Designing a nanobody against the putative transcriptional regulatory protein PdtaR

Target, bacterial PdtaR: MKRILLVEDDKHLQFLIREELVDEGYEVVIAGDGIEAMSLLQAEDARNPDLIILDIRMPRMDGFETMGHILKSRVDSPIIIHSAFSGYKNHPLTMAADAYVVKSHDFTRLKATVSELLGAKDSVYPALVAQAV

Starting nanobody, numbered sequentially along the chain: QVQLVESGGGLVQAGGSLRLSCAASGILSDMKILAWYRQDPGKQRALVARIRPAGRTNYDDSVKGRFTISRDNAKNTVHLQMNSLKPEDTAVYYCNAFNIDLRLDYWGQGTQVTVSS

Predicted structure:
Amino acid sequence: MKRILLVEDDKHLQFLIREELVDEGYEVVIAGDGIEAMSLLQAEDARNPDLIILDIRMPRMDGFETMGHILKSRVDSPIIIHSAFSGYKNHPLTMAADAYVVKSHDFTRLKATVSELLGAKDSVYPALVAQAV
Amino acid sequence: QVQLVESGGGLVQAGGSLRLSCAASGILSDMKILAWYRQDPGKQRALVARIRPAGRTNYDDSVKGRFTISRDNAKNTVHLQMNSLKPEDTAVYYCNAFNIDLRLDYWGQGTQVTVSS
């Protein structure tokens, strides 16, 4: 079972995203902020998540600080930045992420991006595999 | 402070190969994000390839499978091996280093790559 770390401070959004991803067959671990996220990643017997979804909010650079800590750590998981703003996608820390998804009430793009990044380990798109003889 | 110097650009026939090198000088941290960008005339710089400190790489879709980014932390260098070059790869290529602790970009002066048909 693929494990996703969701770093998101909005409780309502945490619930909605978790439900969407659990319905897709993923295990979801939630961190409400960057400190909690780093505690989960640095636990003694922690297994690295298969993917990280990271909210970048810019009131005090907390999302960028969290990103910086992740990038400096032993964690090499794919990272999706899930942001309300499109204007950060050219920031150097943002460009270290594997994808940038603008927040929407429609989670179709987020789920597709998660599937694509987790499926890259298997190197085959599902439609091509379904047609192989 | 990091100063970056690119080399290895030039003119090459379509289907050919080039290897870009970027030497870093000054104060270095092993925790830098290293990248190659390219710029078409009148456009903004666009990411070509990036390598994270732990080794994970990302590529623009247009170069995936043809270009390989690598780093040699002992020599403070980053490389871009460019194979199967196409005329649309013609651009100025820039080395970039991002210092995670200082949150600062460092850029080279750029090196021209020209791919003739």

All structures and effects on binding described here were computed, not measured.

1. Variant R50Q + A54G was predicted to preserve affinity, and the starting design remained the running best. In the binder's CDR2, R50 had hydrogen-bonded to the target backbone at M95, A96 and A97, whereas Q50 reached only A96. G54 only grazed target D76, against which alanine had rested. Binder R52 gained a salt bridge to target D98, which may have offset these losses.

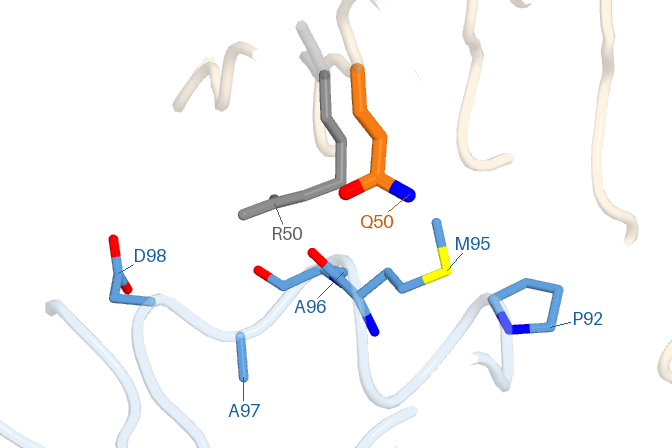
R50Q near target M95, A96, A97 and D98, with the old side chain gray, the new one orange and target residues blue. Throughout, dashed lines are the polar contacts of just the one model drawn; the text follows the consensus of the predictions, so the two can differ.

2. What R56N did to predicted binding was reduce it, and it was dropped. R56, in CDR2, had lain along target D76 and P78 and formed a salt bridge with D98. The variant could not be placed reliably, but a short, neutral asparagine would presumably lack both the reach and the charge for this acidic patch.

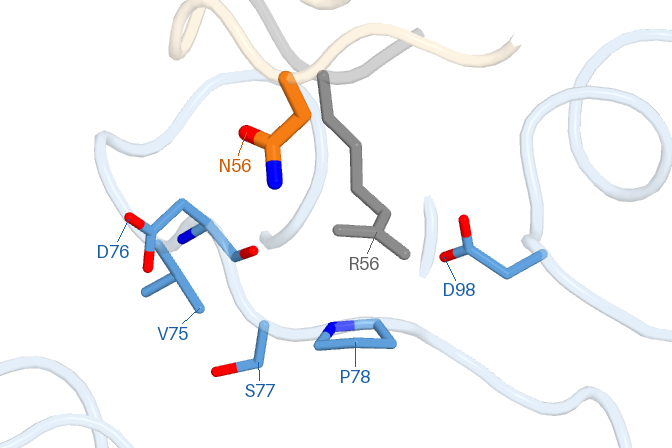
R56N beside target D76, P78 and D98.

3. When R56K + D101E was assessed, it was predicted to bind far less strongly than the running best and was discarded. Both substitutions kept their charge, yet no dependable binding geometry emerged. The salt bridges from binder R56 to target D98 and from CDR3 residue D101 to target K72 may depend on side-chain shape, though either substitution could have been responsible.

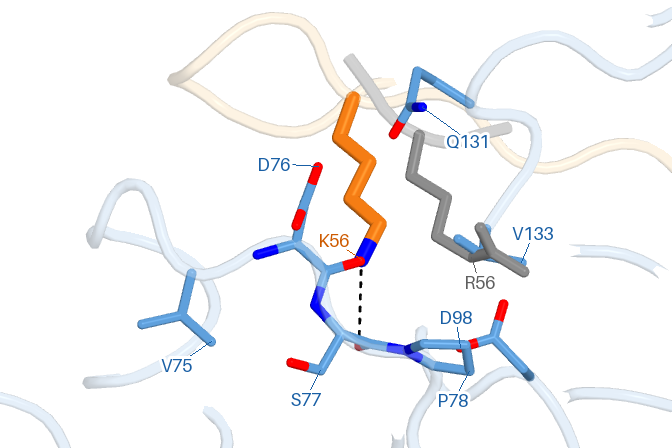
R56K beside target D76, P78 and D98.

4. For N58D, expected affinity went sharply down, so the running best stood. N58, in CDR2, had hydrogen-bonded to target D98. The variant's placement was uncertain, but repulsion between neighbouring carboxylates is a likely explanation, since the first variant had lost the same hydrogen bond at no net cost.

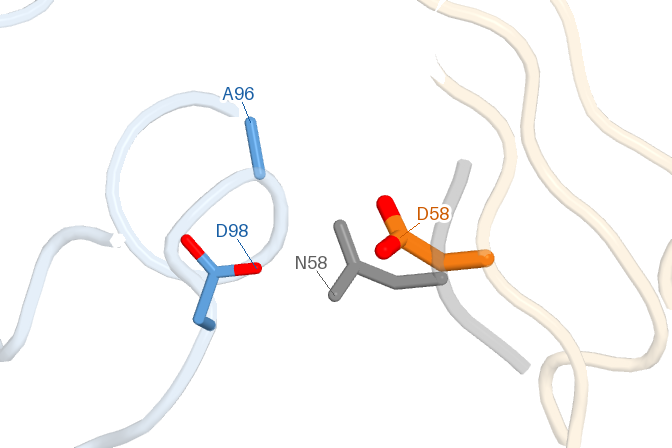
N58D near target A96 and D98.

5. Variant R52L + F98Y was predicted to lower affinity greatly and was set aside. In CDR2, R52 had touched target L71, hydrogen-bonded to the backbone of D76 and S77, and paired with the charge of D76. Leucine could supply only the nonpolar contact. Tyrosine meanwhile added a hydroxyl to CDR3 residue F98, which had met nonpolar target P92 and L93. No convincing complex was obtained to separate these effects.

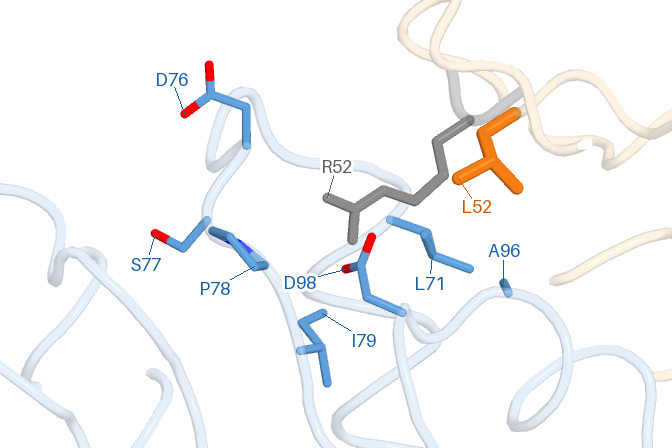
R52L among target L71, D76, S77 and D98.

6. The modelled effect of R52Q + A54T was a large reduction in binding, and the pair was rejected. Glutamine can donate hydrogen bonds but could not replace the salt bridge to target D76, and threonine added a branched side chain beside that same aspartate. Without a reliable structure, both explanations remained inferences.

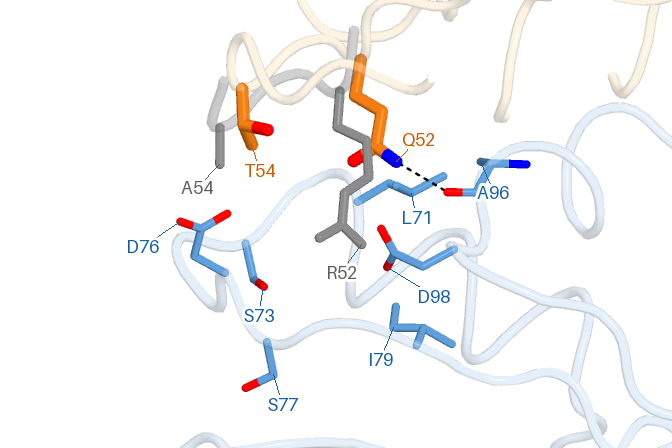
R52Q + A54T near target L71, D76 and S77.

7. Variant R52N + G55H was expected to bind much less strongly than the running best and was not kept. Asparagine removed charge and reach, while histidine added bulk where binder G55 had skimmed target D76. The binding geometry was again unresolved. Every replacement of R52 had fared badly, suggesting a need for arginine, although each came with a second substitution.

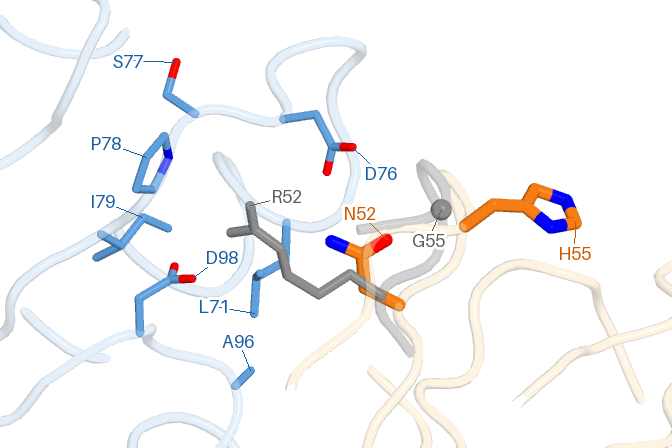
R52N + G55H laid onto the earlier design's pose, near target L71, D76 and S77.

8. With R103Y + D105Y, predicted affinity went sharply up, and this became the running best. In CDR3, R103 had only brushed target F64 and E65. Y103 instead lay against H91, P92 and L93, a largely nonpolar patch suited to an aromatic ring. Y105, like the aspartate before it, made only marginal contact. The binder also shifted, bringing its I33 against target M95 and its R50 into a salt bridge with D98. The contacts pointed toward Y103, but neither tyrosine was tested alone.

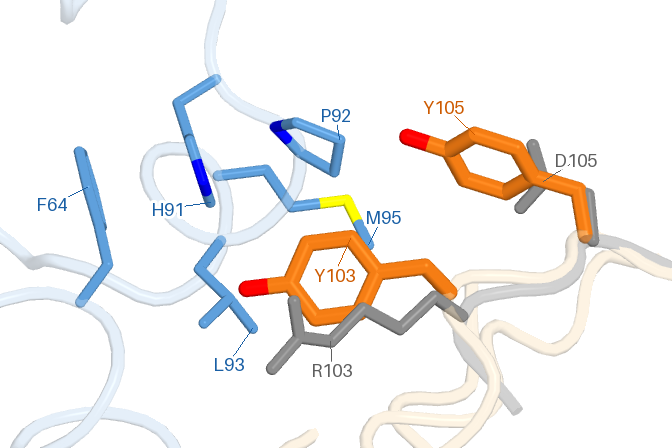
R103Y + D105Y near target H91, P92, L93 and M95, with the old binder laid onto the new pose.

9. Variant M31Y + F98V was predicted to enhance affinity and was carried forward. In CDR1, Y31 rested against target K72 as methionine had, perhaps offering the lysine's hydrocarbon stem a broader surface. The smaller V98 kept contact with target P92 and M95 but gave up L93. The binder moved, and its framework residue Y37 regained a contact with target M95 lost in the previous step. A closer overall fit was plausible, with the credit undivided.

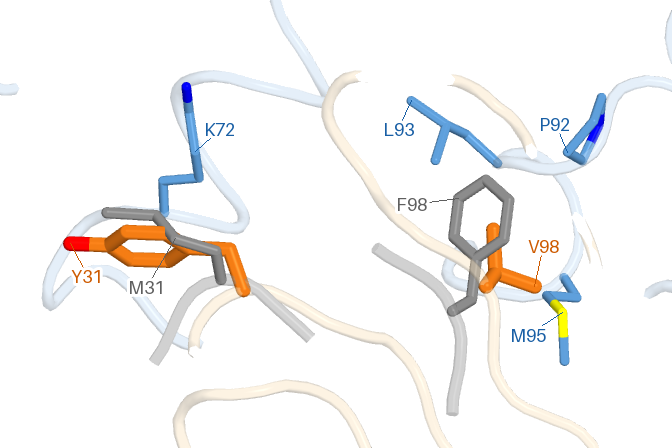
M31Y + F98V near target K72, P92, L93 and M95.

10. What L28P did to computed binding was improve it, making this the new running best. Neither residue at this CDR1 position touched the target consistently. Elsewhere, binder R52 traded some contacts for others, gaining target I79 and a hydrogen bond to the A96 backbone. Proline may have stiffened the loop, but the contacts did not explain the gain.

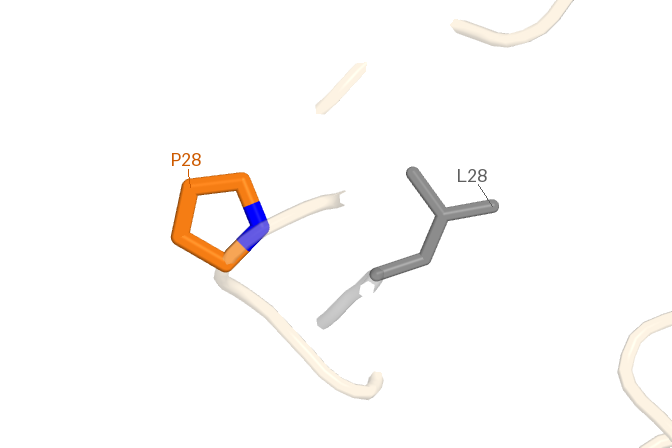
L28P, with the old binder laid onto the new pose and no target residue close enough to draw.

11. Variant L104E was modelled as binding about as strongly as the running best, which stayed unchanged. Neither leucine nor glutamate at this CDR3 position made lasting contact with the target, which probably explains why a new charge was tolerated.

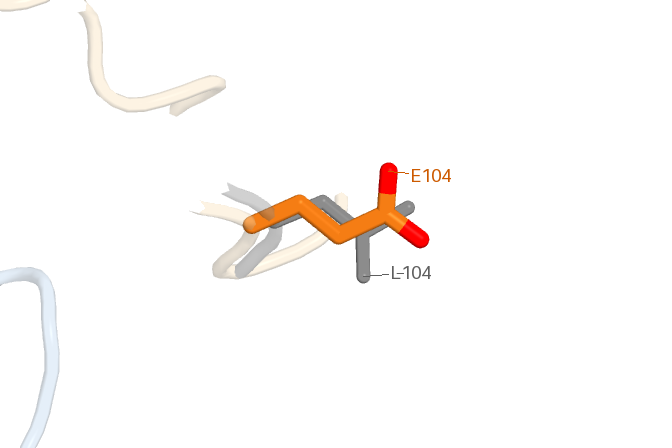
L104E, with no target residue close enough to draw.

12. For G55M + Y103N, expected affinity fell steeply, and the pair was discarded. The backbone of binder G55 had been hydrogen-bonding to target D76, and methionine may have strained that part of CDR2. Asparagine removed the ring that had covered target H91, P92 and L93. No trustworthy arrangement was found, so either could have done the damage.

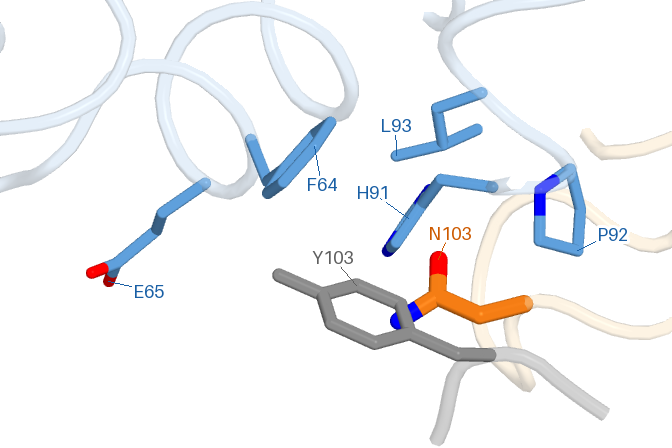
Y103N near target H91, P92 and L93.

13. Variant R50Y was predicted to be strongly affinity-lowering and was dropped. Tyrosine kept the contacts and backbone hydrogen bonds with target M95 and A96, but lost the bond to A97 and the salt bridge to D98. Binder I33 also lost contact with target L93. Charge alone may not explain this, because glutamine had been tolerated here, albeit with A54G and before that salt bridge formed. The rigid ring may also have disturbed its neighbours.

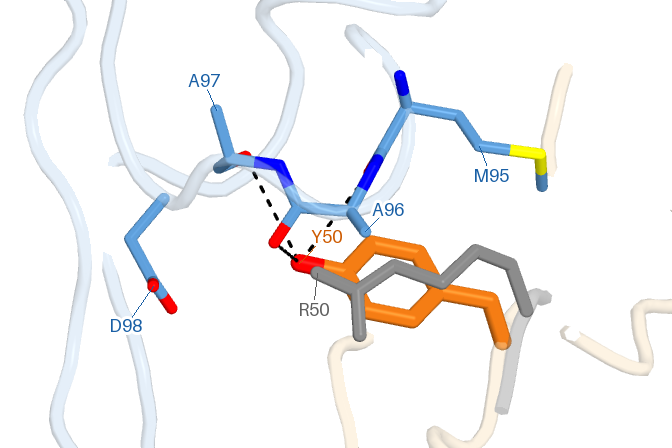
R50Y beside target M95, A96, A97 and D98.

14. The predicted effect of N58H + Y103H was to reduce binding, so the running best was retained. Binder N58 by now only grazed target A97 and D98, and H58 made no consistent contact. H103 still lay against target H91, P92 and L93 and added a hydrogen bond to H91, while binder I33 again lost target L93. A smaller, more polar ring may have covered the patch less well, though H58 could also have contributed.

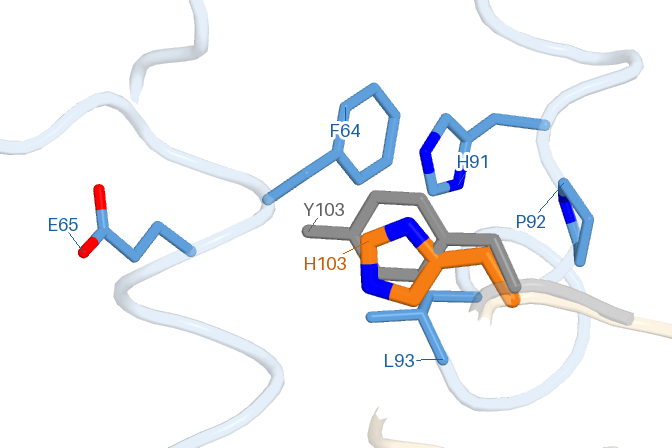
Y103H beside target H91, P92 and L93.

15. Variant D101E + Y103R was computed to bind far less strongly than the running best and was rejected. E101 kept the salt bridge to target K72 and added contacts with G68 and H69. R103 left the H91–L93 patch for target F64 and a salt bridge with D62. The binder shifted, breaking the salt bridge between its R52 and target D76. The new polar contacts apparently did not repay those lost.

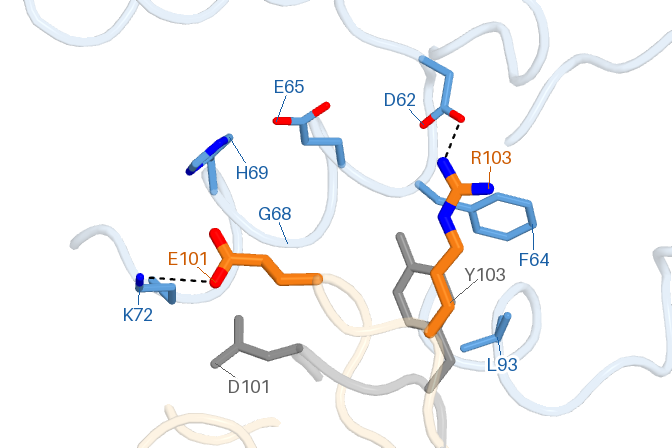
D101E + Y103R near target D62, F64, G68, H69 and K72.

16. With I33L + A35W, predicted affinity dropped sharply, and neither substitution was kept. In CDR1, I33 had nestled against target L93, M95 and A96, whereas L33 made only glancing contacts. W35 pressed against M95 and A96, where alanine had hardly reached. The binder shifted, and its Y37 and R50 no longer lay against target M95, suggesting crowding by tryptophan, a poorer fit by leucine, or both.

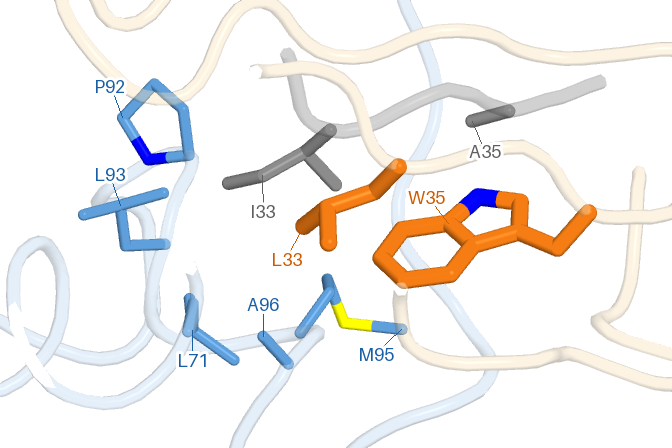
I33L + A35W near target L71, L93, M95 and A96.

17. Variant P53L was predicted to lower affinity greatly and was discarded. In CDR2, P53 had scarcely touched target L71. Leucine reached target K72, but the binder moved and its I33 lost target L93 and M95. Proline had probably served by shaping the loop or by taking up little room.

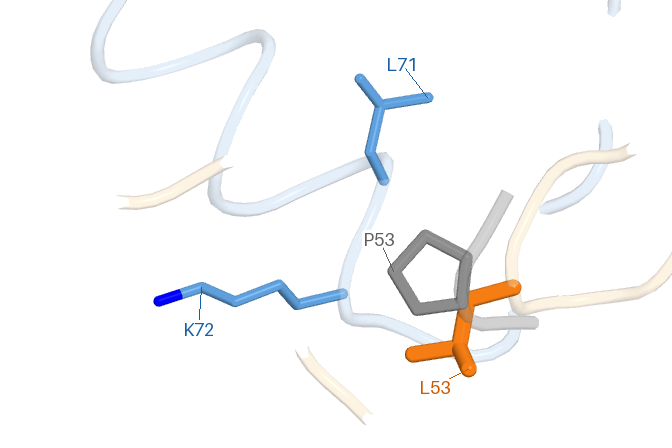
P53L near target L71 and K72.

The best design overall came from variant 10 and carried L28P + M31Y + F98V + R103Y + D105Y. Its interface was modelled with confidence, and it was predicted to bind far more strongly than the starting nanobody.

Final sequence: QVQLVESGGGLVQAGGSLRLSCAASGIPSDYKILAWYRQDPGKQRALVARIRPAGRTNYDDSVKGRFTISRDNAKNTVHLQMNSLKPEDTAVYYCNAVNIDLYLYYWGQGTQVTVSS

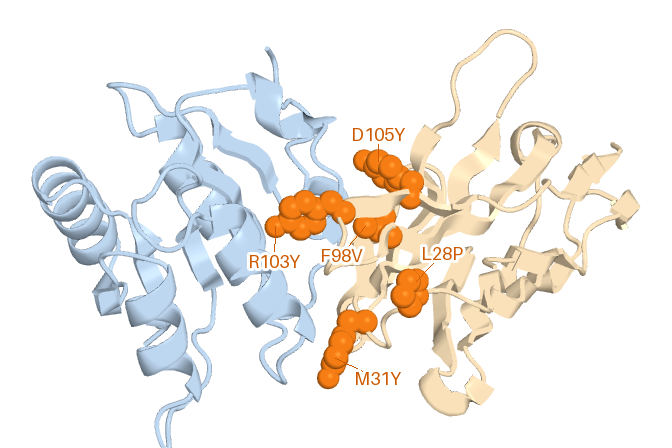
The final complex, with the target pale blue, the binder pale orange and side chains that differ from the start as orange spheres.

The predictions favored a binder that met the target's acidic D76 and D98 and the nearby backbone with arginines at 50, 52 and 56. Evidence was most direct for R56, and mixed for R50. They also favored nonpolar cover for the target's H91–A96 stretch, supplied by binder I33, Y37, V98, Y105 and the ring of Y103. Around target K72, the preferred design placed Y31, I100 and acidic D101. Away from direct contact, proline helped at binder position 28, and 104 tolerated a charge.

The predictions argued against an acid at binder position 58, tyrosine at 50 and leucine in place of P53. Less certainly, because the substitutions came in pairs, they disfavored replacing R52 or Y103 and adding bulk at 35 or 55. New contacts did not make up for a shift that disturbed the existing fit around target L93 and M95.